The surface covered by the binder runs across several strands of the target, a neighbouring helix and the loops around them, one of which is rich in proline. The target is an N-acetyltransferase domain-containing protein from Rhodobacterales, and the sequence used may be just one domain of it. The binder is a 63-residue minibinder that lays two helices on this surface.

Target sequence: MTINNLESESKKLALIHSLCFEKHPPPYSENTIQGFLKDKNYHLVKEEEKGFALARVIENVSELITLAVVPEFRRSGIANKLLCELIEKIKILGANQFTLEVAENNTPAINLYRKFNFQSLHRRKNYFSNKQDCLDAIVFIKLL

Starting binder sequence: SRPGETALEMIDRYPREKAELFDQFERELDRFEAENPGASEDEVWRFGLAAFDRLQAAIRKLN

Modelled complex:
């Protein structure tokens, strides 16, 4: 990926992310996404302009960094497709564990992850807000 | 992972170190609010986004 393509891609993905996330988690900046795309441990799957997902893979351990689908396209199966594609990719890379964190009020995402046989491990306090505005994250794991 | 580290050791270390970085991030937000009691909600939020960006960069360095 050339430098110009990297910057253009980072802007597109940051825009998609900002349409999906506000506080828990906050949206990733272009700079943060550019950092992910340059890092060999981070792996992207996308549906052009409709959504994307990122995973971090180190040896046999992987973590879902984000799964974002433009709200207009949420009921069209794109999240399912992206998650399927990402799981296949990280398995080829050697992952046998796949973890994630999701805000406790994100019922659609929680339902999706349970459908993909993720199991909840525990709850974790979200650190970005003060205590009155804090929202717990549910930690899930899937064995691959 | 680090040189000589097993996968089991990394599975224990990474969550602990990530939690430490989140704790540092929270303290940074607390300090900003304490030092800037007149800051608007937007100013606090913008500082938080910048701090979150730094947190993500630090997490990426946890190999």
């Amino acid at each position: 990926m050339t430098i110009n393509n990297l910057e253009s891609e980072s802007k597109k993905l940051a825009l998609i992310h900002s349409l999906c996330f506000e506080k828990h988690p906050p949206p990733y900046s272009e700079n943060t996404i550019q950092g992910f795309l340059k890092d060999k441990n981070y792996h992207l799957v996308k549906e052009e302009e409709k959504g994307f997902a990122l995973a971090r893979v180190i040896e046999n351990v992987s973590e879902l960094i984000t799964l974002a689908v433009v709200p207009e396209f949420r009921r069209s199966g794109i999240a399912n497709k992206l998650l399927c594609e990402l799981i296949e990719k990280i398995k080829i890379l050697g992952a046998n564990q796949f973890t994630l964190e999701v805000a406790e009020n994100n019922t659609p995402a929680i339902n999706l992850y349970r459908k993909f046989n993720f199991q909840s491990l525990h709850r974790r306090k979200n650190y970005f807000s003060n205590k009155q505005d804090c929202l717990d994250a549910i930690v899930f794991i899937k064995l691959l | 992972s680090r040189p000589g580290e097993t996968a089991l050791e990394m599975i224990d270390r990474y969550p602990r170190e990530k939690a430490e970085l989140f704790d540092q991030f929270e303290r940074e937000l607390d300090r900003f609010e304490a030092e800037n009691p007149g800051a608007s909600e937007d100013e606090v939020w913008r500082f938080g986004l910048a701090a979150f960006d730094r947190l993500q960069a630090a997490i990426r360095k946890l190999n």

Every complex here is modelled and every binding outcome is predicted from it, with nothing measured. Each mutant is made from and compared with the parent, meaning the best design so far, and mutations always refer to the binder. At the start, binder helix 1 reaches from target Ile58 and Val61 to target Tyr127 and Phe128, while helix 2 runs from the loop around target Pro26 to target Phe36 and Tyr42.

The first mutant combines F22L and L62Y. Binder Phe22, in helix 1, rests against target Tyr127, and binder Leu62, in the C-terminal tail, makes a backbone hydrogen bond to target Arg56. The pair is predicted to diminish binding. The model cannot place this mutant reliably, so there are no new contacts to explain the result, and the starting design remains the parent.

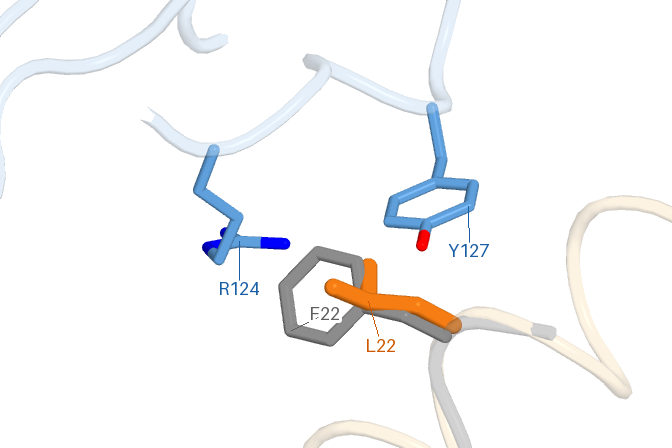
F22L laid onto the parent's pose near target Arg124 and Tyr127, with the old side chain in gray, the new one in orange and target residues in blue. Only one of the repeated predictions is pictured each time, with dashes for its possible hydrogen bonds; the discussion ignores those that don't recur across predictions.

P15Y replaces a helix 1 proline that has no steady contact with the target. This mutant scores far above the parent and takes its place. Binder Tyr15 hydrogen bonds to target Glu63 and Thr99, lies against them and target Glu101, Arg124 and Val139, and makes a backbone hydrogen bond to that arginine. The pose shifts: among other changes, binder Ile11 reaches target Thr99, and binder Tyr14 loses its hydrogen bond to target Arg56. Tyrosine probably suits this mixed patch because its ring covers nonpolar atoms while its hydroxyl meets polar ones. Removing proline may also help the helix.

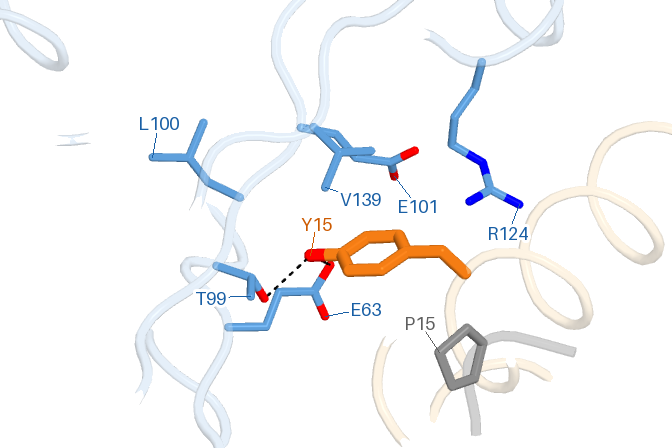
P15Y with target Glu63, Thr99, Glu101, Arg124 and Val139.

K18H changes the helix 1 lysine that forms salt bridges with target Glu63 and Glu101. By the model, the mutant is far less likely to bind. No dependable pose emerges. Histidine is shorter and mostly uncharged at neutral pH, so it is probably a poor partner for these glutamates.

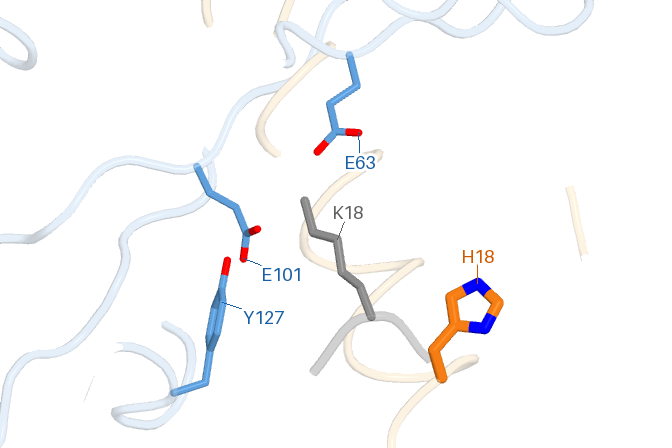
K18H laid onto the parent's pose, with target Glu63, Glu101 and Tyr127.

G48K adds a side chain to a helix 2 glycine that makes no consistent target contact. Predicted binding is essentially unchanged, and the parent stays. Binder Lys48 hydrogen bonds to the backbone of target Lys23 and touches target Pro26. The cost of ordering a flexible side chain may offset these contacts.

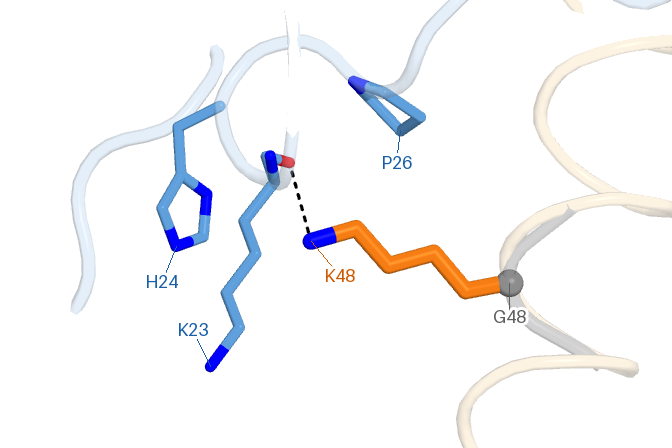
G48K beside target Lys23, His24 and Pro26.

Y15L swaps out the binder tyrosine that hydrogen bonds to target Glu63 and Thr99 and covers the patch around them. The mutant scores below the parent. Binder Leu15 keeps the contacts with target Arg124 and Val139 but loses those with Glu63, Thr99 and Glu101, suggesting that a hydrophobic side chain does only part of the job without tyrosine's reach and hydroxyl.

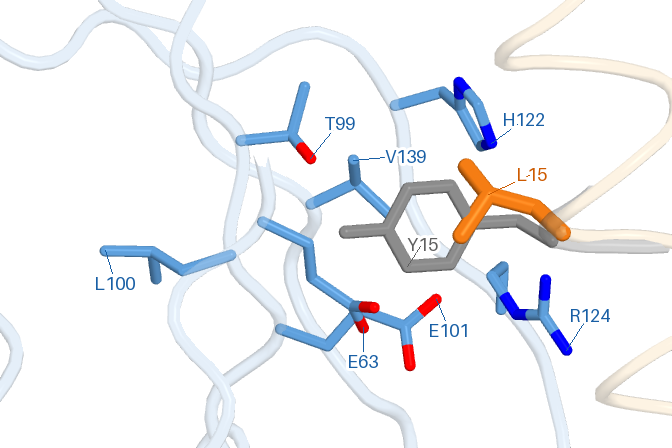
Y15L among target Glu63, Thr99, Glu101, Arg124 and Val139.

F22L and L62Y are next made in the parent carrying Tyr15, where binder Phe22 still meets target Tyr127 and the backbone of binder Leu62 still bonds to target Arg56. Together they are predicted to diminish binding sharply. The new residues preserve those interactions, so the contacts do not explain the drop, and neither mutation can be singled out.

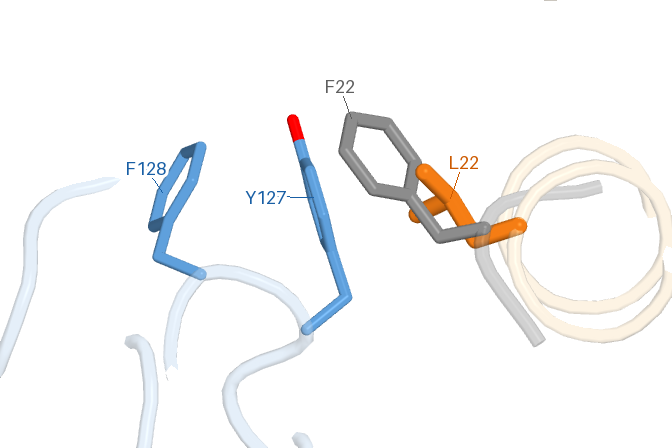
F22L next to target Tyr127 and Phe128.

A7S and Y14L both fall in helix 1. Binder Ala7 only brushes target Asn60, Val61 and Gln97, while binder Tyr14 lies against target Glu63 and hydrogen bonds to it. The combination is predicted to boost binding, and both mutations are carried forward. Binder Ser7 hydrogen bonds to target Asn60, and binder Leu14 just grazes target Ile58. The gain could come from the new hydrogen bond or from less crowding around target Glu63, but neither mutation is tested alone.

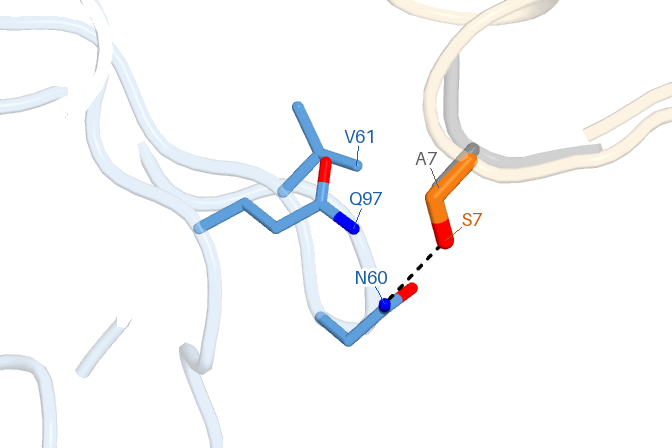
A7S with target Asn60, Val61 and Gln97.

In helix 2, D53E lengthens an aspartate that hydrogen bonds to target Ser29 and Thr32, and I59P replaces an isoleucine in marginal contact with target Arg56. The result scores far below the parent, and its placement on the target is uncertain. Proline may disrupt the end of the helix, or glutamate may overshoot the target's hydroxyl groups.

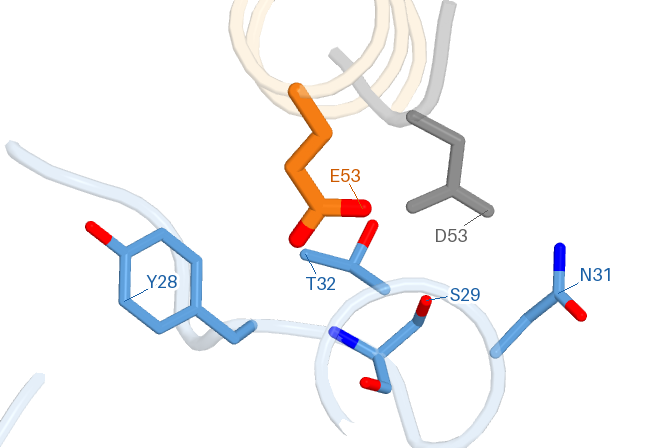
D53E laid onto the parent's pose, with target Tyr28, Ser29, Asn31 and Thr32.

D23Y and F52M alter one residue in each helix. Binder Asp23 scarcely reaches target Lys125, whereas binder Phe52 sits against target Pro26 and Tyr28. The model finds this mutant much less likely to bind and gives it no reliable pose. Aromatic rings stack well on proline, so losing the phenylalanine is a plausible cause, though the new tyrosine may contribute.

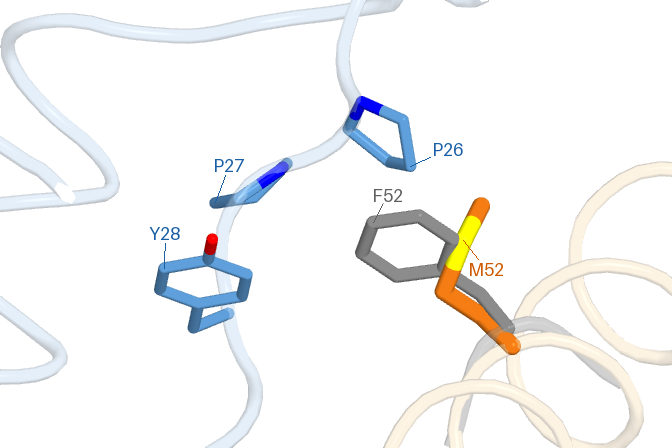
F52M laid onto the parent's pose, beside target Pro26, Pro27 and Tyr28.

S7N and L62G change the binder serine that hydrogen bonds to target Asn60 and the tail leucine whose backbone bonds to target Arg56. Predicted binding falls steeply, and the complex is too uncertain to read contacts from. Asparagine may fit poorly where serine sits, or glycine may make the tail too mobile.

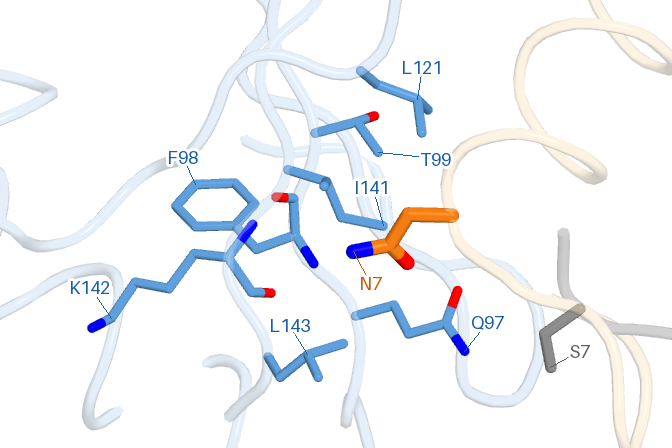
S7N laid onto the parent's pose, with target Gln97, Thr99, Leu121 and Ile141.

A19Q comes with R60Y. Binder Ala19, in helix 1, touches target Tyr127. Binder Arg60, in helix 2, lies across target Gly35, Phe36 and Tyr42 and makes a backbone hydrogen bond to target Arg56. This mutant scores far below the parent. Binder Gln19 now meets target Arg124, while binder Tyr60 gives up target Gly35, keeps its other partners and hydrogen bonds to target Asp39. Further contacts appear elsewhere, so the interface offers no clear reason for the loss.

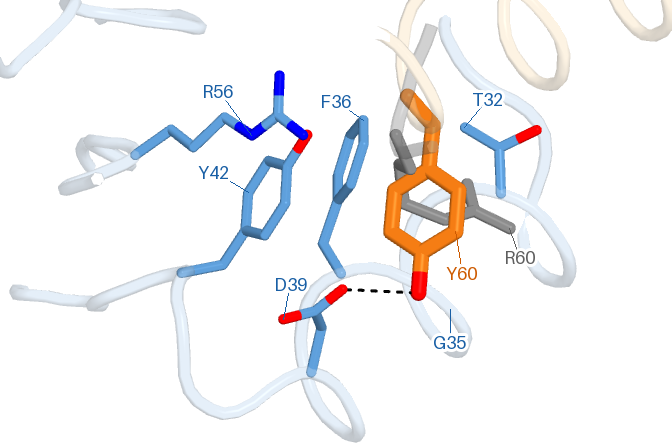
R60Y with target Gly35, Phe36, Asp39, Tyr42 and Arg56.

L49Q and R60M are both in helix 2, where Leu49 skims target Pro26 and Arg60 covers target Gly35, Phe36 and Tyr42. By the model, this mutant is more likely to bind, and it becomes the parent. Binder Gln49 remains peripheral, while binder Met60 keeps the arginine's contacts and adds target Asp39. Binder Phe25 and Glu26 also engage target His24, though binder Asp30 loses a salt bridge with target Lys131. A flexible, uncharged methionine may suit the target's aromatic patch, but the credit belongs to the pair.

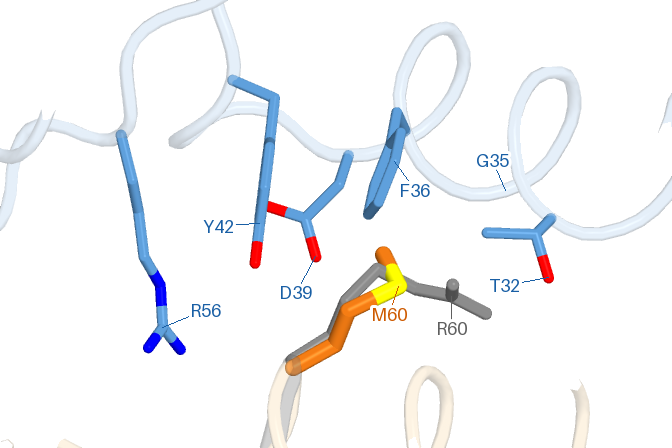
R60M with target Gly35, Phe36, Asp39, Tyr42 and Arg56.

E20F replaces a helix 1 glutamate that has no lasting contact with the target. The mutant scores about level with the parent and is not kept. The phenylalanine finds no partner either, probably because this position lies outside the interface.

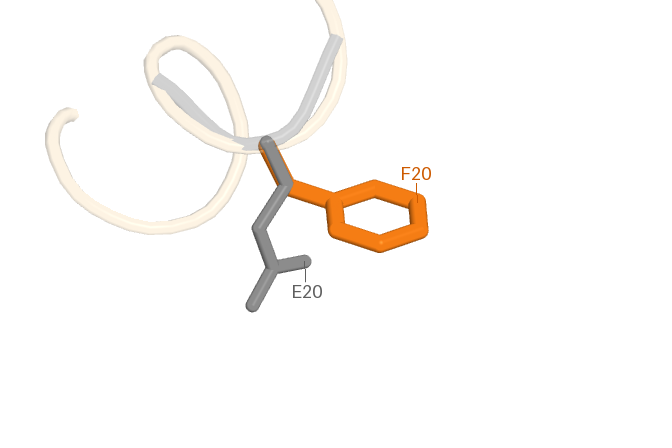
E20F, with no target residue close enough to be drawn.

I11L and L14I exchange isomeric side chains in helix 1. Binder Ile11 nestles against target Val61, Gln97 and Thr99, and binder Leu14 has no steady contact in this parent. The exchange is predicted to diminish binding. Binder Leu11 loses target Gln97, and binder Ile14 stays out of contact. Binder Met10 gains target Val61, but binder Tyr15 loses its hydrogen bond to target Glu63. Side-chain branching here may influence how that tyrosine is seated.

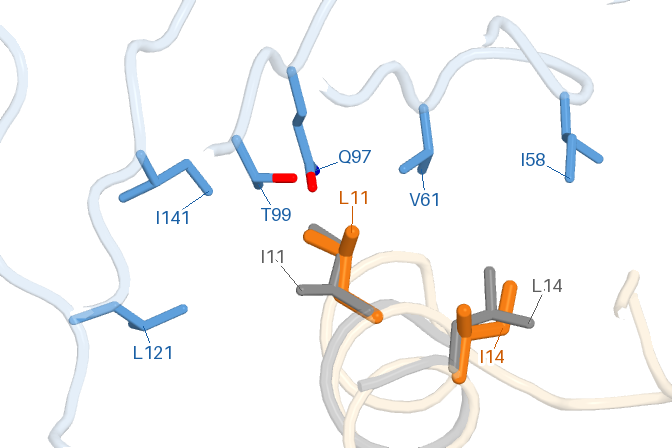
I11L and L14I with target Ile58, Val61, Gln97 and Thr99.

Y15A is paired with I59T. Binder Tyr15 now hydrogen bonds to the backbone of target Leu100 as well as to target Glu63 and Thr99, and binder Ile59 makes a backbone hydrogen bond to target Arg56. Binding is far less likely, by the model. Binder Ala15 touches target Arg124 and makes a backbone hydrogen bond to target Tyr127, but the tyrosine's other partners are lost, and binder Thr59 has no steady contact. Given the Y15L result, removing the ring probably accounts for at least part of the drop.

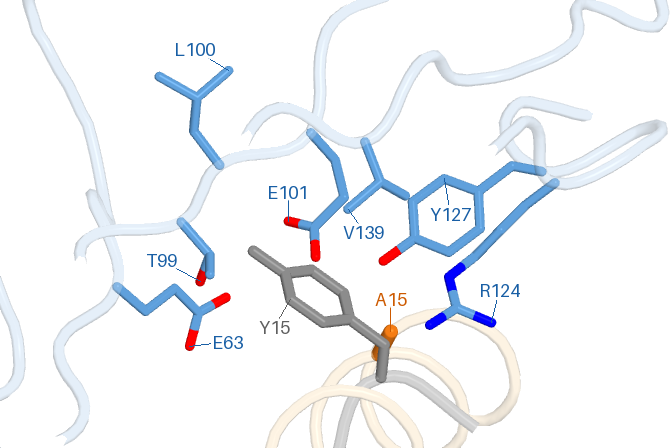
Y15A among target Glu63, Thr99, Leu100, Arg124 and Tyr127.

R16K changes a helix 1 arginine that only grazes target Arg124. The prediction hardly moves, so the parent is retained. Lysine makes the same glancing contact with the same charge, which likely explains why little changes.

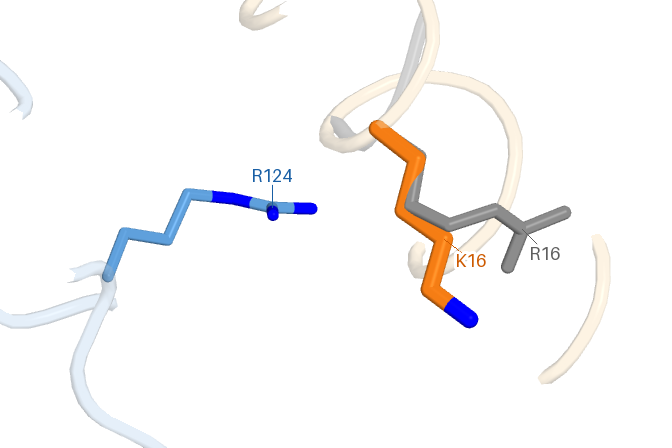
R16K near target Arg124.

E26K reverses the charge of a helix 1 glutamate that rests on target His24 and hydrogen bonds to it, while I59L alters the helix 2 residue whose backbone bonds to target Arg56. The mutant scores far below the parent. Binder Lys26 bonds instead to the backbone of target Asn126, and binder Leu59 hardly reaches target Arg56. Binder Phe25 also leaves target His24, and binder Tyr15 loses its hydrogen bond to target Glu63. Either mutation may be disturbing how the helices sit.

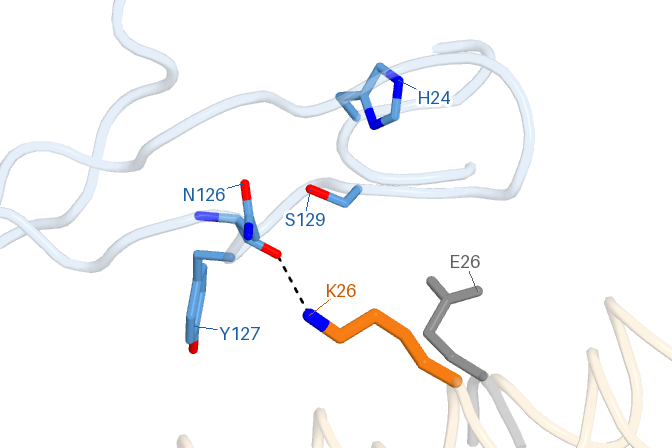
E26K with target His24, Asn126, Tyr127 and Ser129.

K18S and L62A shorten the binder lysine that pairs with target Glu63 and Glu101 and the tail leucine whose backbone bonds to target Arg56. They are predicted to diminish binding greatly, and the model settles on no trustworthy pose. Loss of the positive charge would fit the K18H result, although the tail mutation may matter too.

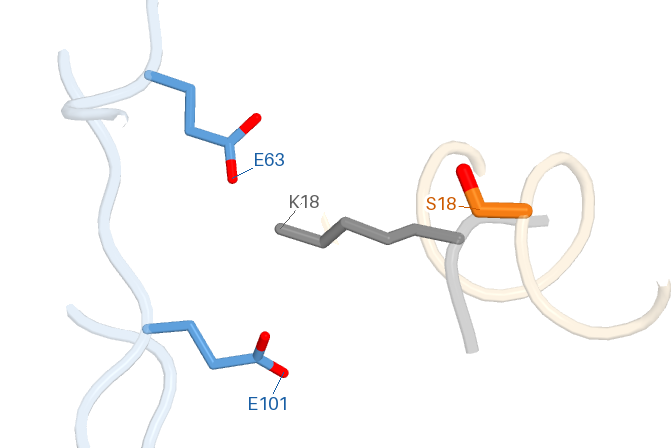
K18S laid onto the parent's pose, with target Glu63 and Glu101.

D53W puts tryptophan in place of the helix 2 aspartate that hydrogen bonds to target Ser29 and Thr32. The model makes this mutant far less likely to bind. Binder Trp53 merely brushes those residues, and binder Phe25 and Glu26 lose target His24. The bulky ring cannot accept hydrogen bonds as a carboxylate does, and it may also nudge the binder out of position.

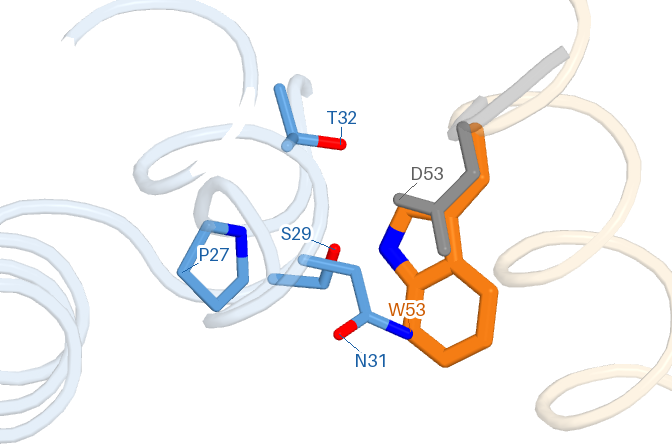
D53W beside target Pro27, Ser29, Asn31 and Thr32.

The best design overall carries A7S, Y14L, P15Y, L49Q and R60M. It scores far above the starting design, and the model is confident in its interface.

Final binder sequence: SRPGETSLEMIDRLYREKAELFDQFERELDRFEAENPGASEDEVWRFGQAAFDRLQAAIMKLN

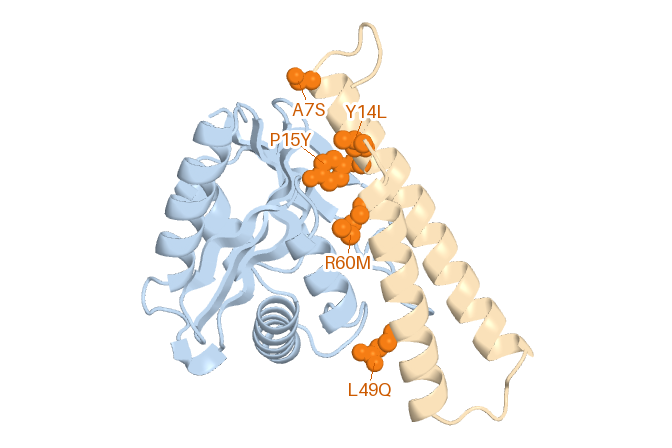
The whole final complex, with the target in pale blue, the binder in pale orange and the side chains that differ from the start as orange spheres.

Against this target, the predictions most clearly favor three binder residues, each supported by a single mutation. Position 15 calls for tyrosine, whose ring and hydroxyl span the strand surface around target Glu63, Thr99 and Val139. Position 18 calls for a long, positive side chain facing target Glu63 and Glu101. Position 53 does best with aspartate, a short hydrogen bond acceptor, beside target Ser29 and Thr32.

With less certainty, because the evidence comes from paired mutations, the predictions favor a small polar Ser7 by target Asn60, a branched Ile11 on target Val61 and Thr99, an acidic Glu26 at target His24, an aromatic Phe52 on the proline-rich loop, and a flexible, nonpolar Met60 over target Phe36 and Tyr42. Binder Leu14 and Gln49 accompany predicted gains but make little contact. The backbone at binder positions 59, 60 and 62 holds target Arg56, and every mutant altering Ile59 or Leu62 scores lower, though always with a second mutation present.

The changes to avoid, by the model, are shrinking binder Tyr15, removing the charge of Lys18, putting a bulky ring in place of Asp53 and, more tentatively, disturbing the end of helix 2 and the tail. The mutations tried at binder positions 16, 20 and 48 bring no predicted benefit, even where they add contacts.